# Designing a minibinder for a Clostridium FeoA domain protein

This site on a FeoA domain protein from Clostridium poses a problem of mixed chemistry. Flexible, oily methionines lie beside strands and loops with exposed backbone, so a binder must cover nonpolar surface without stranding polar groups away from water.

Target sequence: MFANLSMNKLRKSKNMSESKNRLPVHKFGVNLTEIEVGKSAKVRELQGNTILIKMLKSMGIIPDTIIIKKSAILAEGPIVIEKGPMQFAVGYEMARNIIVDPI

Starting minibinder, 94 residues: DLLRQFLFFAFQYVVLGEPGAPPEQIVEYAQAQSPEGRERLLRVLRKLLESDIARAVREYIQSVLDDPDFDVSPETIERFRDYAERIVAILEAQ

Predicted starting complex, target first:
């Protein structure tokens, strides 16, 4: 457990480029991993390959869908979202491909 | 539906190689959903493994791909079965 703290500091230093997402450009929303638990957001865009997009569509996640980020089970683990009366979980990397506009 | 959630995670893990849904995290997801979550997951997966899992996997993949004639390989079906069995093993070790 404590060895992970040292690795996290190293990765944090290496991952400074990831923190440069394009907020000042205002061209795209943030992805689902980047909003706070409890927040609502509107799906703006689904990135990723065709199969990933088909999987999200099969669960009703498409542009203009309103979702709520309900929980994040683990550090970089599945993220639970609520869409209308439904709750389901998406994998963390899949969530990076869900671009949203926070409400 | 816990079965549909399992198939969604399994497809990501088995077909797409998505690391965010390993068997251990599915168990934690089910526990977080309700106090009975682990027992419900175990019951659902045991029923799936006793039934025609090949048909369930085939129908799910064909639905996602929107291709009712898509030929799902035996190797893919066995990877879904293995994923289910690994989750059951974790649940039974409790």
């Amino acid at each position: 457990m404590f060895a992970n703290l040292s690795m996290n500091k190293l990765r944090k230093s290496k991952n400074m480029s990831e923190s440069k997402n394009r907020l000042p450009v205002h061209k795209f929303g943030v992805n689902l991993t980047e909003i706070e638990v409890g927040k609502s957001a509107k799906v703006r865009e689904l990135q990723g390959n065709t199969i990933l997009i088909k999987m999200l569509k099969s669960m009703g996640i498409i542009p203009d869908t309103i979702i709520i980020k309900k929980s994040a089970i683990l550090a970089e683990g599945p993220i639970v979202i609520e869409k209308g009366p439904m709750q389901f979980a998406v994998g963390y990397e899949m969530a990076r491909n869900i671009i949203v506009d926070p409400i | 539906d816990l079965l549909r959630q399992f198939l969604f995670f399994a497809f990501q893990y088995v077909v797409l190689g998505e690391p965010g849904a390993p068997p251990e995290q599915i168990v934690e997801y089910a526990q977080a959903q309700s106090p009975e979550g682990r027992e419900r997951l175990l019951r659902v997966l045991r029923k799936l493994l006793e039934s025609d899992i090949a048909r369930a996997v085939r129908e799910y993949i064909q639905s996602v791909l929107d291709d009712p004639d898509f030929d799902v390989s035996p190797e893919t079906i066995e990877r879904f079965r293995d994923y289910a069995e690994r989750i059951v093993a974790i649940l039974e070790a409790q």

All structures and binding effects described here are computed, and none has been measured. Each step mutates the binder and is compared with the parent sequence, the best design so far.

## Helix 1 and the methionine patch

Problem 1. What does F8Y, in the binder's first helix, do?

Solution. Predicted affinity decreases sharply. Binder Phe8 nestles among target Met55, Met59, Val90 and Met94, whereas the variant cannot be placed reliably. The added hydroxyl probably makes the side chain too long for this nonpolar hollow.

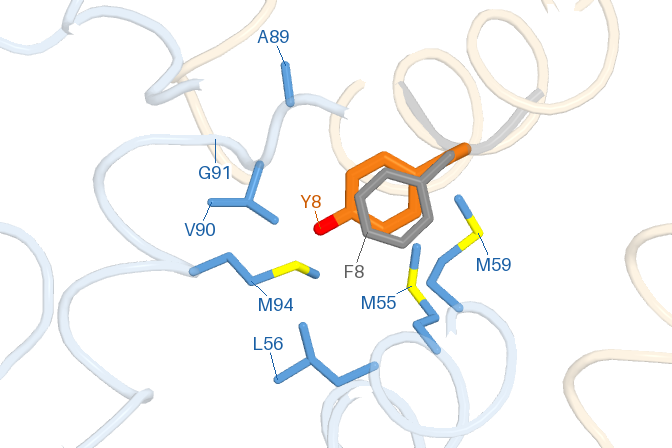
F8Y overlaid on the parent's pose near target Met55, Met59, Val90 and Met94, with the old side chain gray, the new one orange and the target blue. The close-ups each come from a single predicted structure, whose polar contacts are dashed; a bond that most other predictions lack is treated as absent in the text.

Problem 2. How does R4T, one turn earlier, fare?

Solution. It underperforms in silico. Binder Arg4 hydrogen-bonds to the backbone of target Ser58 and lies against Met59. Threonine, apparently too short for either job, only grazes Met59, and binder Val64 also loses target Lys54.

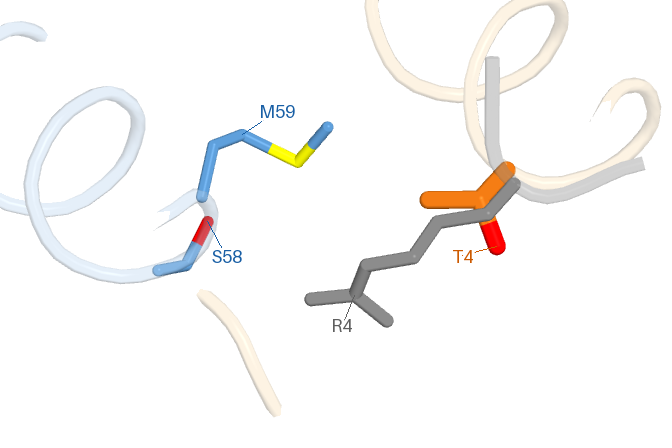
R4T beside target Ser58 and Met59.

Problem 3. What follows from F11R/E28F, in helices 1 and 2?

Solution. The pair is predicted to weaken binding greatly. In the parent sequence, Phe11 covers target Ile51 and Met55, while Glu28 meets target Ile73. The variant gives no trustworthy complex. Placing a charge on an oily patch is a plausible cause, but neither mutation is tested alone.

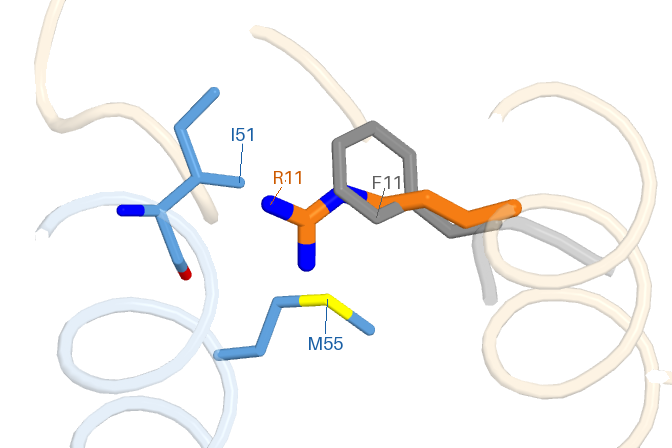
F11R overlaid on the parent's pose near target Ile51 and Met55.

Problem 4. What is the effect of F9Q/L65P/R79E, in helices 1, 4 and 5?

Solution. The design is less likely to bind, by the model. Binder Phe9 rests on target Pro78 and Ala89, whereas glutamine only brushes Phe88 and Ala89. Binder Pro65 lacks leucine's backbone hydrogen bond to target Lys54, and position 79 has no lasting contact either way. The binder shifts and gains interactions, including a salt bridge from its Asp66 to target Lys54, but its Gln5 leaves target Ala89 and its Phe11 leaves target Ile51. No single mutation can be blamed.

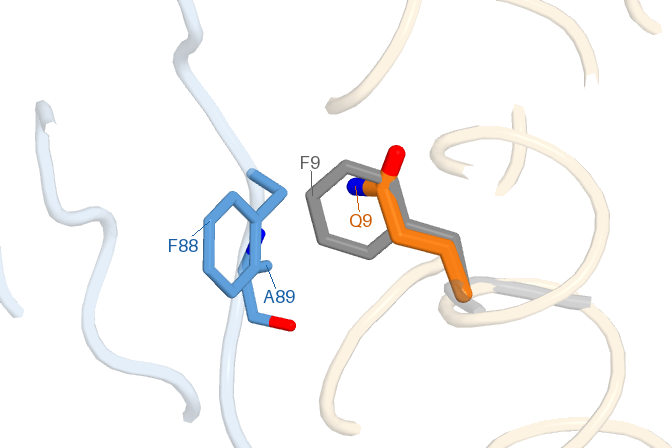
F9Q near target Phe88 and Ala89, with the old binder overlaid on the new pose.

## The loop and its flanking helices

Problem 5. How does L16V/E28R/F70Y, in helix 1, helix 2 and a later loop, compare?

Solution. It outperforms the start in silico and becomes the parent sequence. Binder Val16 touches target Met55 more lightly than leucine does, Arg28 takes over the contact with target Ile73, and neither ring at binder position 70 engages the target steadily. These contacts do not explain the gain.

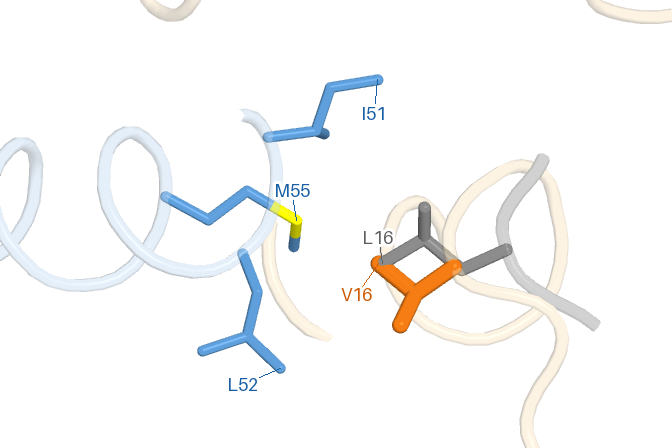
L16V beside target Ile51, Leu52 and Met55.

Problem 6. What does A21M, in the loop after helix 1, do?

Solution. Predicted affinity increases, and the mutation is carried forward. Alanine has no stable contact, but methionine reaches target Pro78, Ala89 and Gly91, so its long, flexible side chain probably fills unused space. As the pose shifts, binder Gln12 gains a hydrogen bond to the backbone of target Ala89, and binder Val16 and Glu18 meet target Met94. Binder Gln5, Phe8 and Phe9 give up some packing.

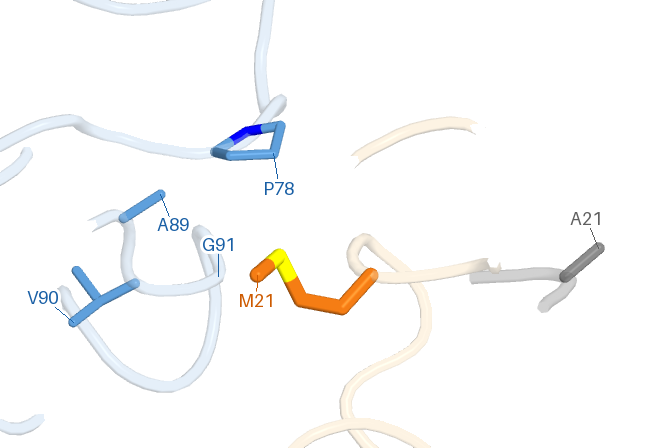
A21M near target Pro78, Ala89 and Gly91, with the old binder overlaid on the new pose.

Problem 7. What about the neighboring G20S?

Solution. It is predicted to be neutral and is not kept. Binder Gly20 skims target Pro78, while serine sits against Gly77 and hydrogen-bonds to the Tyr92 backbone. The new bond may simply repay the cost of displacing water.

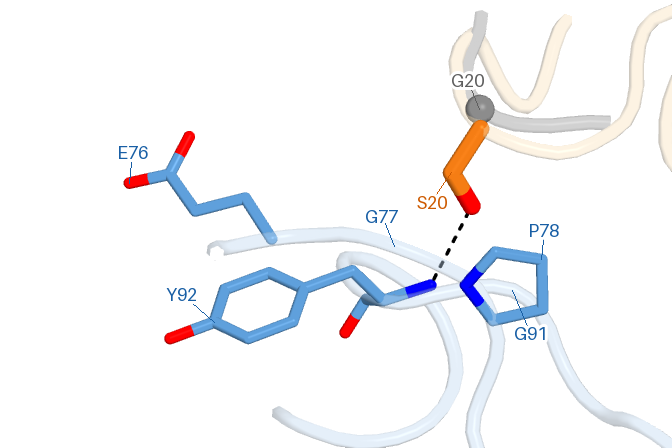
G20S near target Gly77, Pro78 and Tyr92, with the old binder overlaid on the new pose.

Problem 8. How does F8E/Q12L, in helix 1, fare?

Solution. It is predicted to be strongly deleterious. Binder Phe8 contacts target Met55, Met59, Phe88 and Val90, of which glutamate retains only Met55. Binder Leu12 still lies against target Met55 and Met94 but cannot make glutamine's hydrogen bonds to the Ala89 and Gly91 backbone. The pose also moves. Both a charge in the hollow and the missing bonds could contribute.

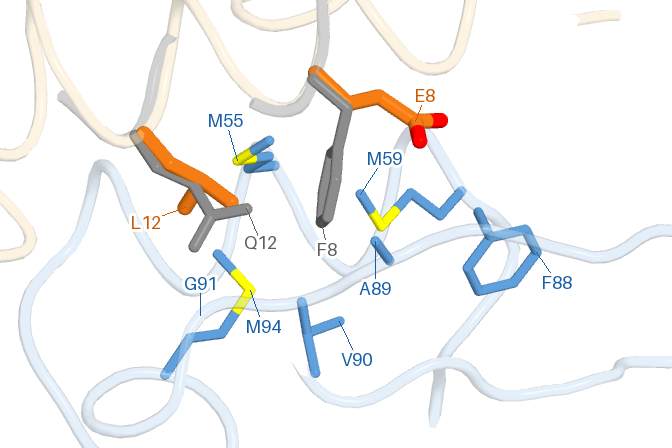
F8E/Q12L near target Met55, Met59, Ala89 and Gly91, with the old binder overlaid on the new pose.

## Contacts around the target's helices

Problem 9. What does V64T, in helix 4, change?

Solution. Predicted affinity stays about level, so the parent sequence stands. Threonine keeps valine's contact with target Met55 but loses Lys54. Binder Leu65 picks up packing against target Ile51 and Lys54, while binder Glu18 loses packing against target Met94. Threonine's valine-like shape may explain the tolerance.

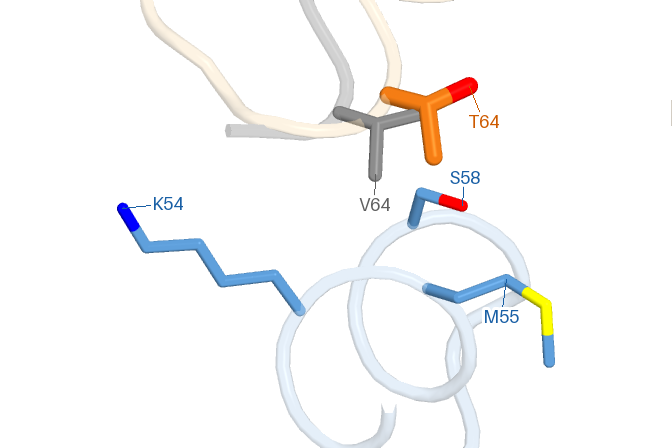
V64T beside target Lys54, Met55 and Ser58.

Problem 10. What is the effect of E18D, in the loop?

Solution. The design is far less likely to bind, by the model. Binder Glu18 hydrogen-bonds to the backbone of target Tyr92, Glu93 and Met94 at the start of a helix, where free amide groups suit a carboxylate. Aspartate keeps the bonds to Tyr92 and Glu93 but loses Met94 entirely. Binder Val16 and Met21 also lose target Met94 and Ala89, respectively. The charge is unchanged, so reach appears to be what matters.

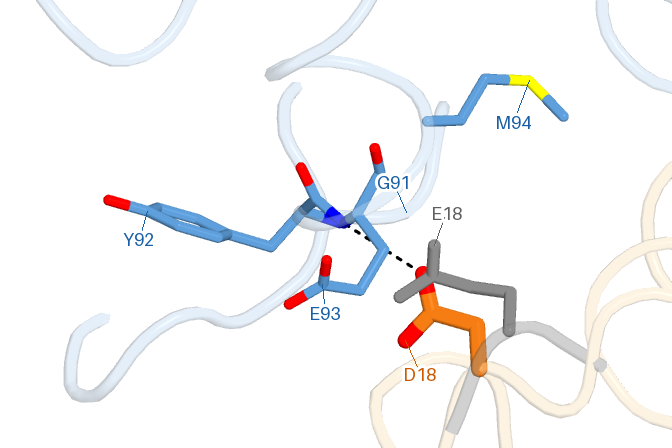
E18D beside target Gly91, Tyr92, Glu93 and Met94.

Problem 11. How does F8H/L65I, in helices 1 and 4, compare?

Solution. It roughly matches the parent sequence in silico and is not adopted. Of phenylalanine's partners, binder His8 keeps only target Met55, while Ile65 preserves the backbone bond to target Lys54. A compact, largely uncharged ring may fit where tyrosine and glutamate do not, although histidine is not tested alone.

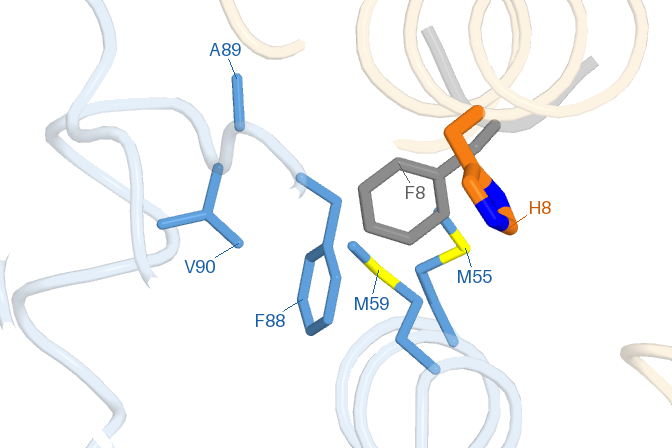
F8H beside target Met55, Met59, Phe88 and Val90.

## The target's strand and its surroundings

Problem 12. What does Q5M, in helix 1, do?

Solution. It is predicted to leave binding much the same, and glutamine stays. In this parent sequence, Gln5 only brushes target Gln87, and methionine finds no steady partner, so there seems to be little to lose.

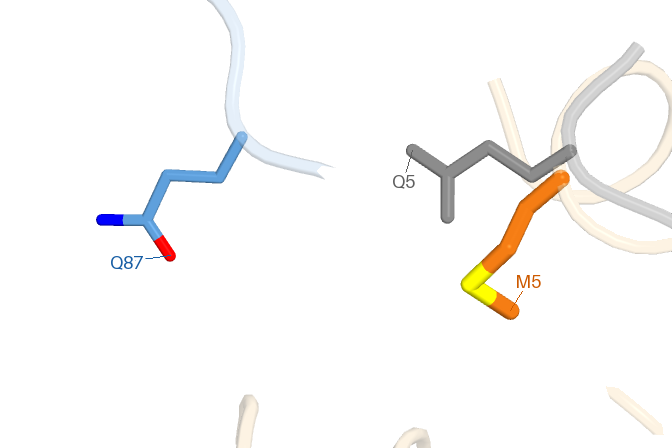
Q5M beside target Gln87.

Problem 13. What happens with E18D/L65I, in the loop and helix 4?

Solution. Predicted affinity decreases steeply. Binder Asp18 again falls short of target Met94, which binder Val16 also loses, while Ile65 holds the bond to target Lys54. Step 10 shows that E18D alone is enough for a large loss.

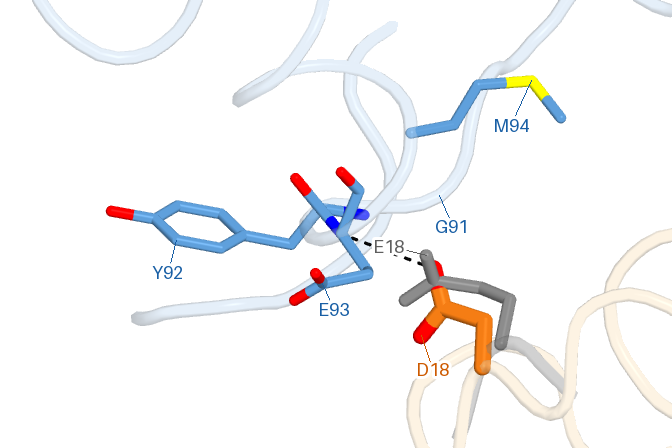
E18D near target Gly91, Tyr92, Glu93 and Met94.

Problem 14. How does G20S/Y29F, in the loop and helix 2, fare?

Solution. The pair is predicted to strengthen binding and joins the parent sequence. Binder Ser20 again meets target Gly77 and bonds to the Tyr92 backbone. Binder Phe29 gives up tyrosine's hydrogen bond to the backbone of target Gln87 and its contact with Ala89, resting on Val80, Gln87 and Phe88. Binder Arg4 regains its bond to target Ser58. Since G20S alone is neutral, the gain seems to need Y29F, either by itself or together with serine.

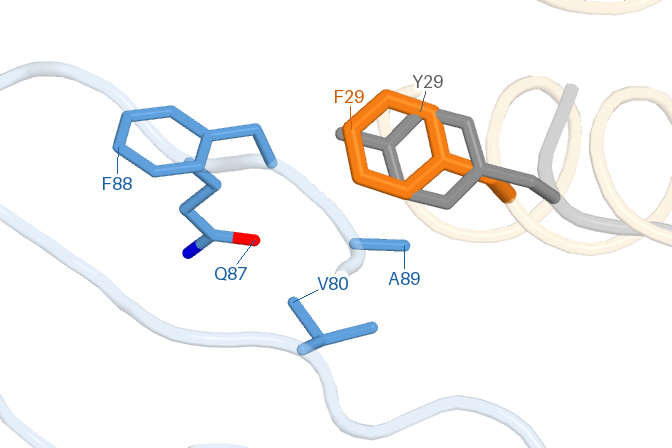
Y29F beside target Val80, Gln87, Phe88 and Ala89.

Problem 15. What follows from Q5S/Q12V/L65K, in helices 1 and 4?

Solution. It underperforms severely in silico, and no dependable pose emerges. In the parent sequence, Gln5 bonds to the backbone of target Gln87, Gln12 bonds to that of target Ala89 and Gly91, and Leu65 leans on target Ile51. Valine cannot make glutamine's bonds and suits helices poorly, which makes Q12V a suspect, though its effect is not isolated.

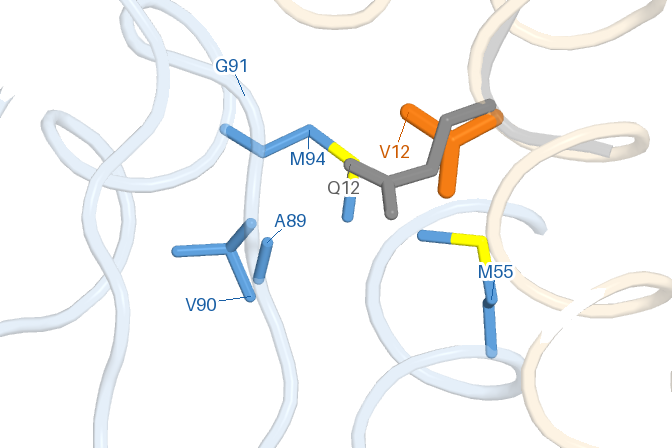
Q12V overlaid on the parent's pose near target Met55, Ala89, Gly91 and Met94.

Problem 16. What is the effect of V16L/Q25A/Q33L, in helices 1 and 2?

Solution. The set is predicted to be neutral and is not kept. Binder Leu16 packs more fully than valine, against target Ile51, Leu52 and Met55. However, binder Ala25 nearly loses target Pro78, and Leu33 trades a hydrogen bond to target Gln87 for packing. Gains and losses may cancel.

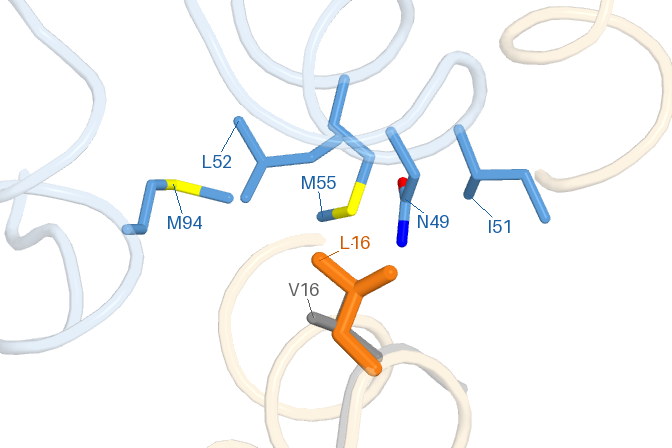
V16L beside target Ile51, Leu52 and Met55.

## The whole interface

The best design comes from step 14 and carries L16V/G20S/A21M/E28R/Y29F/F70Y. It far outperforms the start in silico, with a confidently predicted interface.

Final sequence: DLLRQFLFFAFQYVVVGEPSMPPEQIVRFAQAQSPEGRERLLRVLRKLLESDIARAVREYIQSVLDDPDYDVSPETIERFRDYAERIVAILEAQ

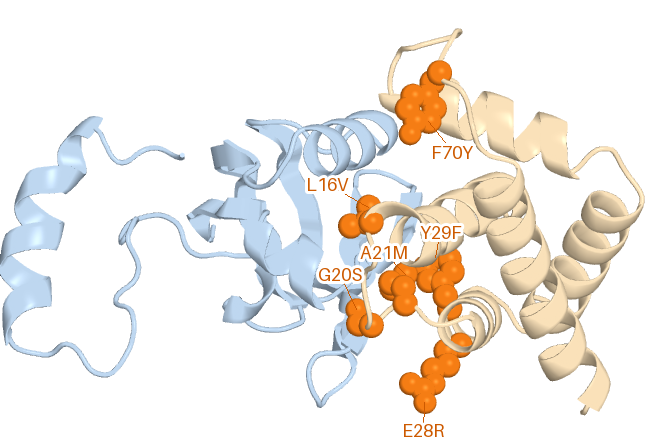
The final complex, with the target pale blue, the binder pale orange and side chains that differ from the start as orange spheres.

The predictions favor a binder that covers the target's nonpolar surface with well-fitted side chains. Binder Phe8 lies against target Met55, Met59 and Phe88, and binder Phe11 against target Ile51 and Met55. A long, flexible residue at binder position 21 reaches target Pro78 and Ala89, while rings at binder positions 9 and 29 cover the strands.

They also favor polar side chains long enough to reach the target's backbone: binder Arg4 to target Ser58, binder Gln12 to target Ala89 and Gly91, and binder Glu18 to the helix beginning at target Tyr92.

The clearest things to avoid in the binder are tyrosine at position 8, aspartate at 18 and threonine at 4. Charges at 8 or 11 and nonpolar replacements at 12 also look unfavorable, although that evidence comes only from combined mutations.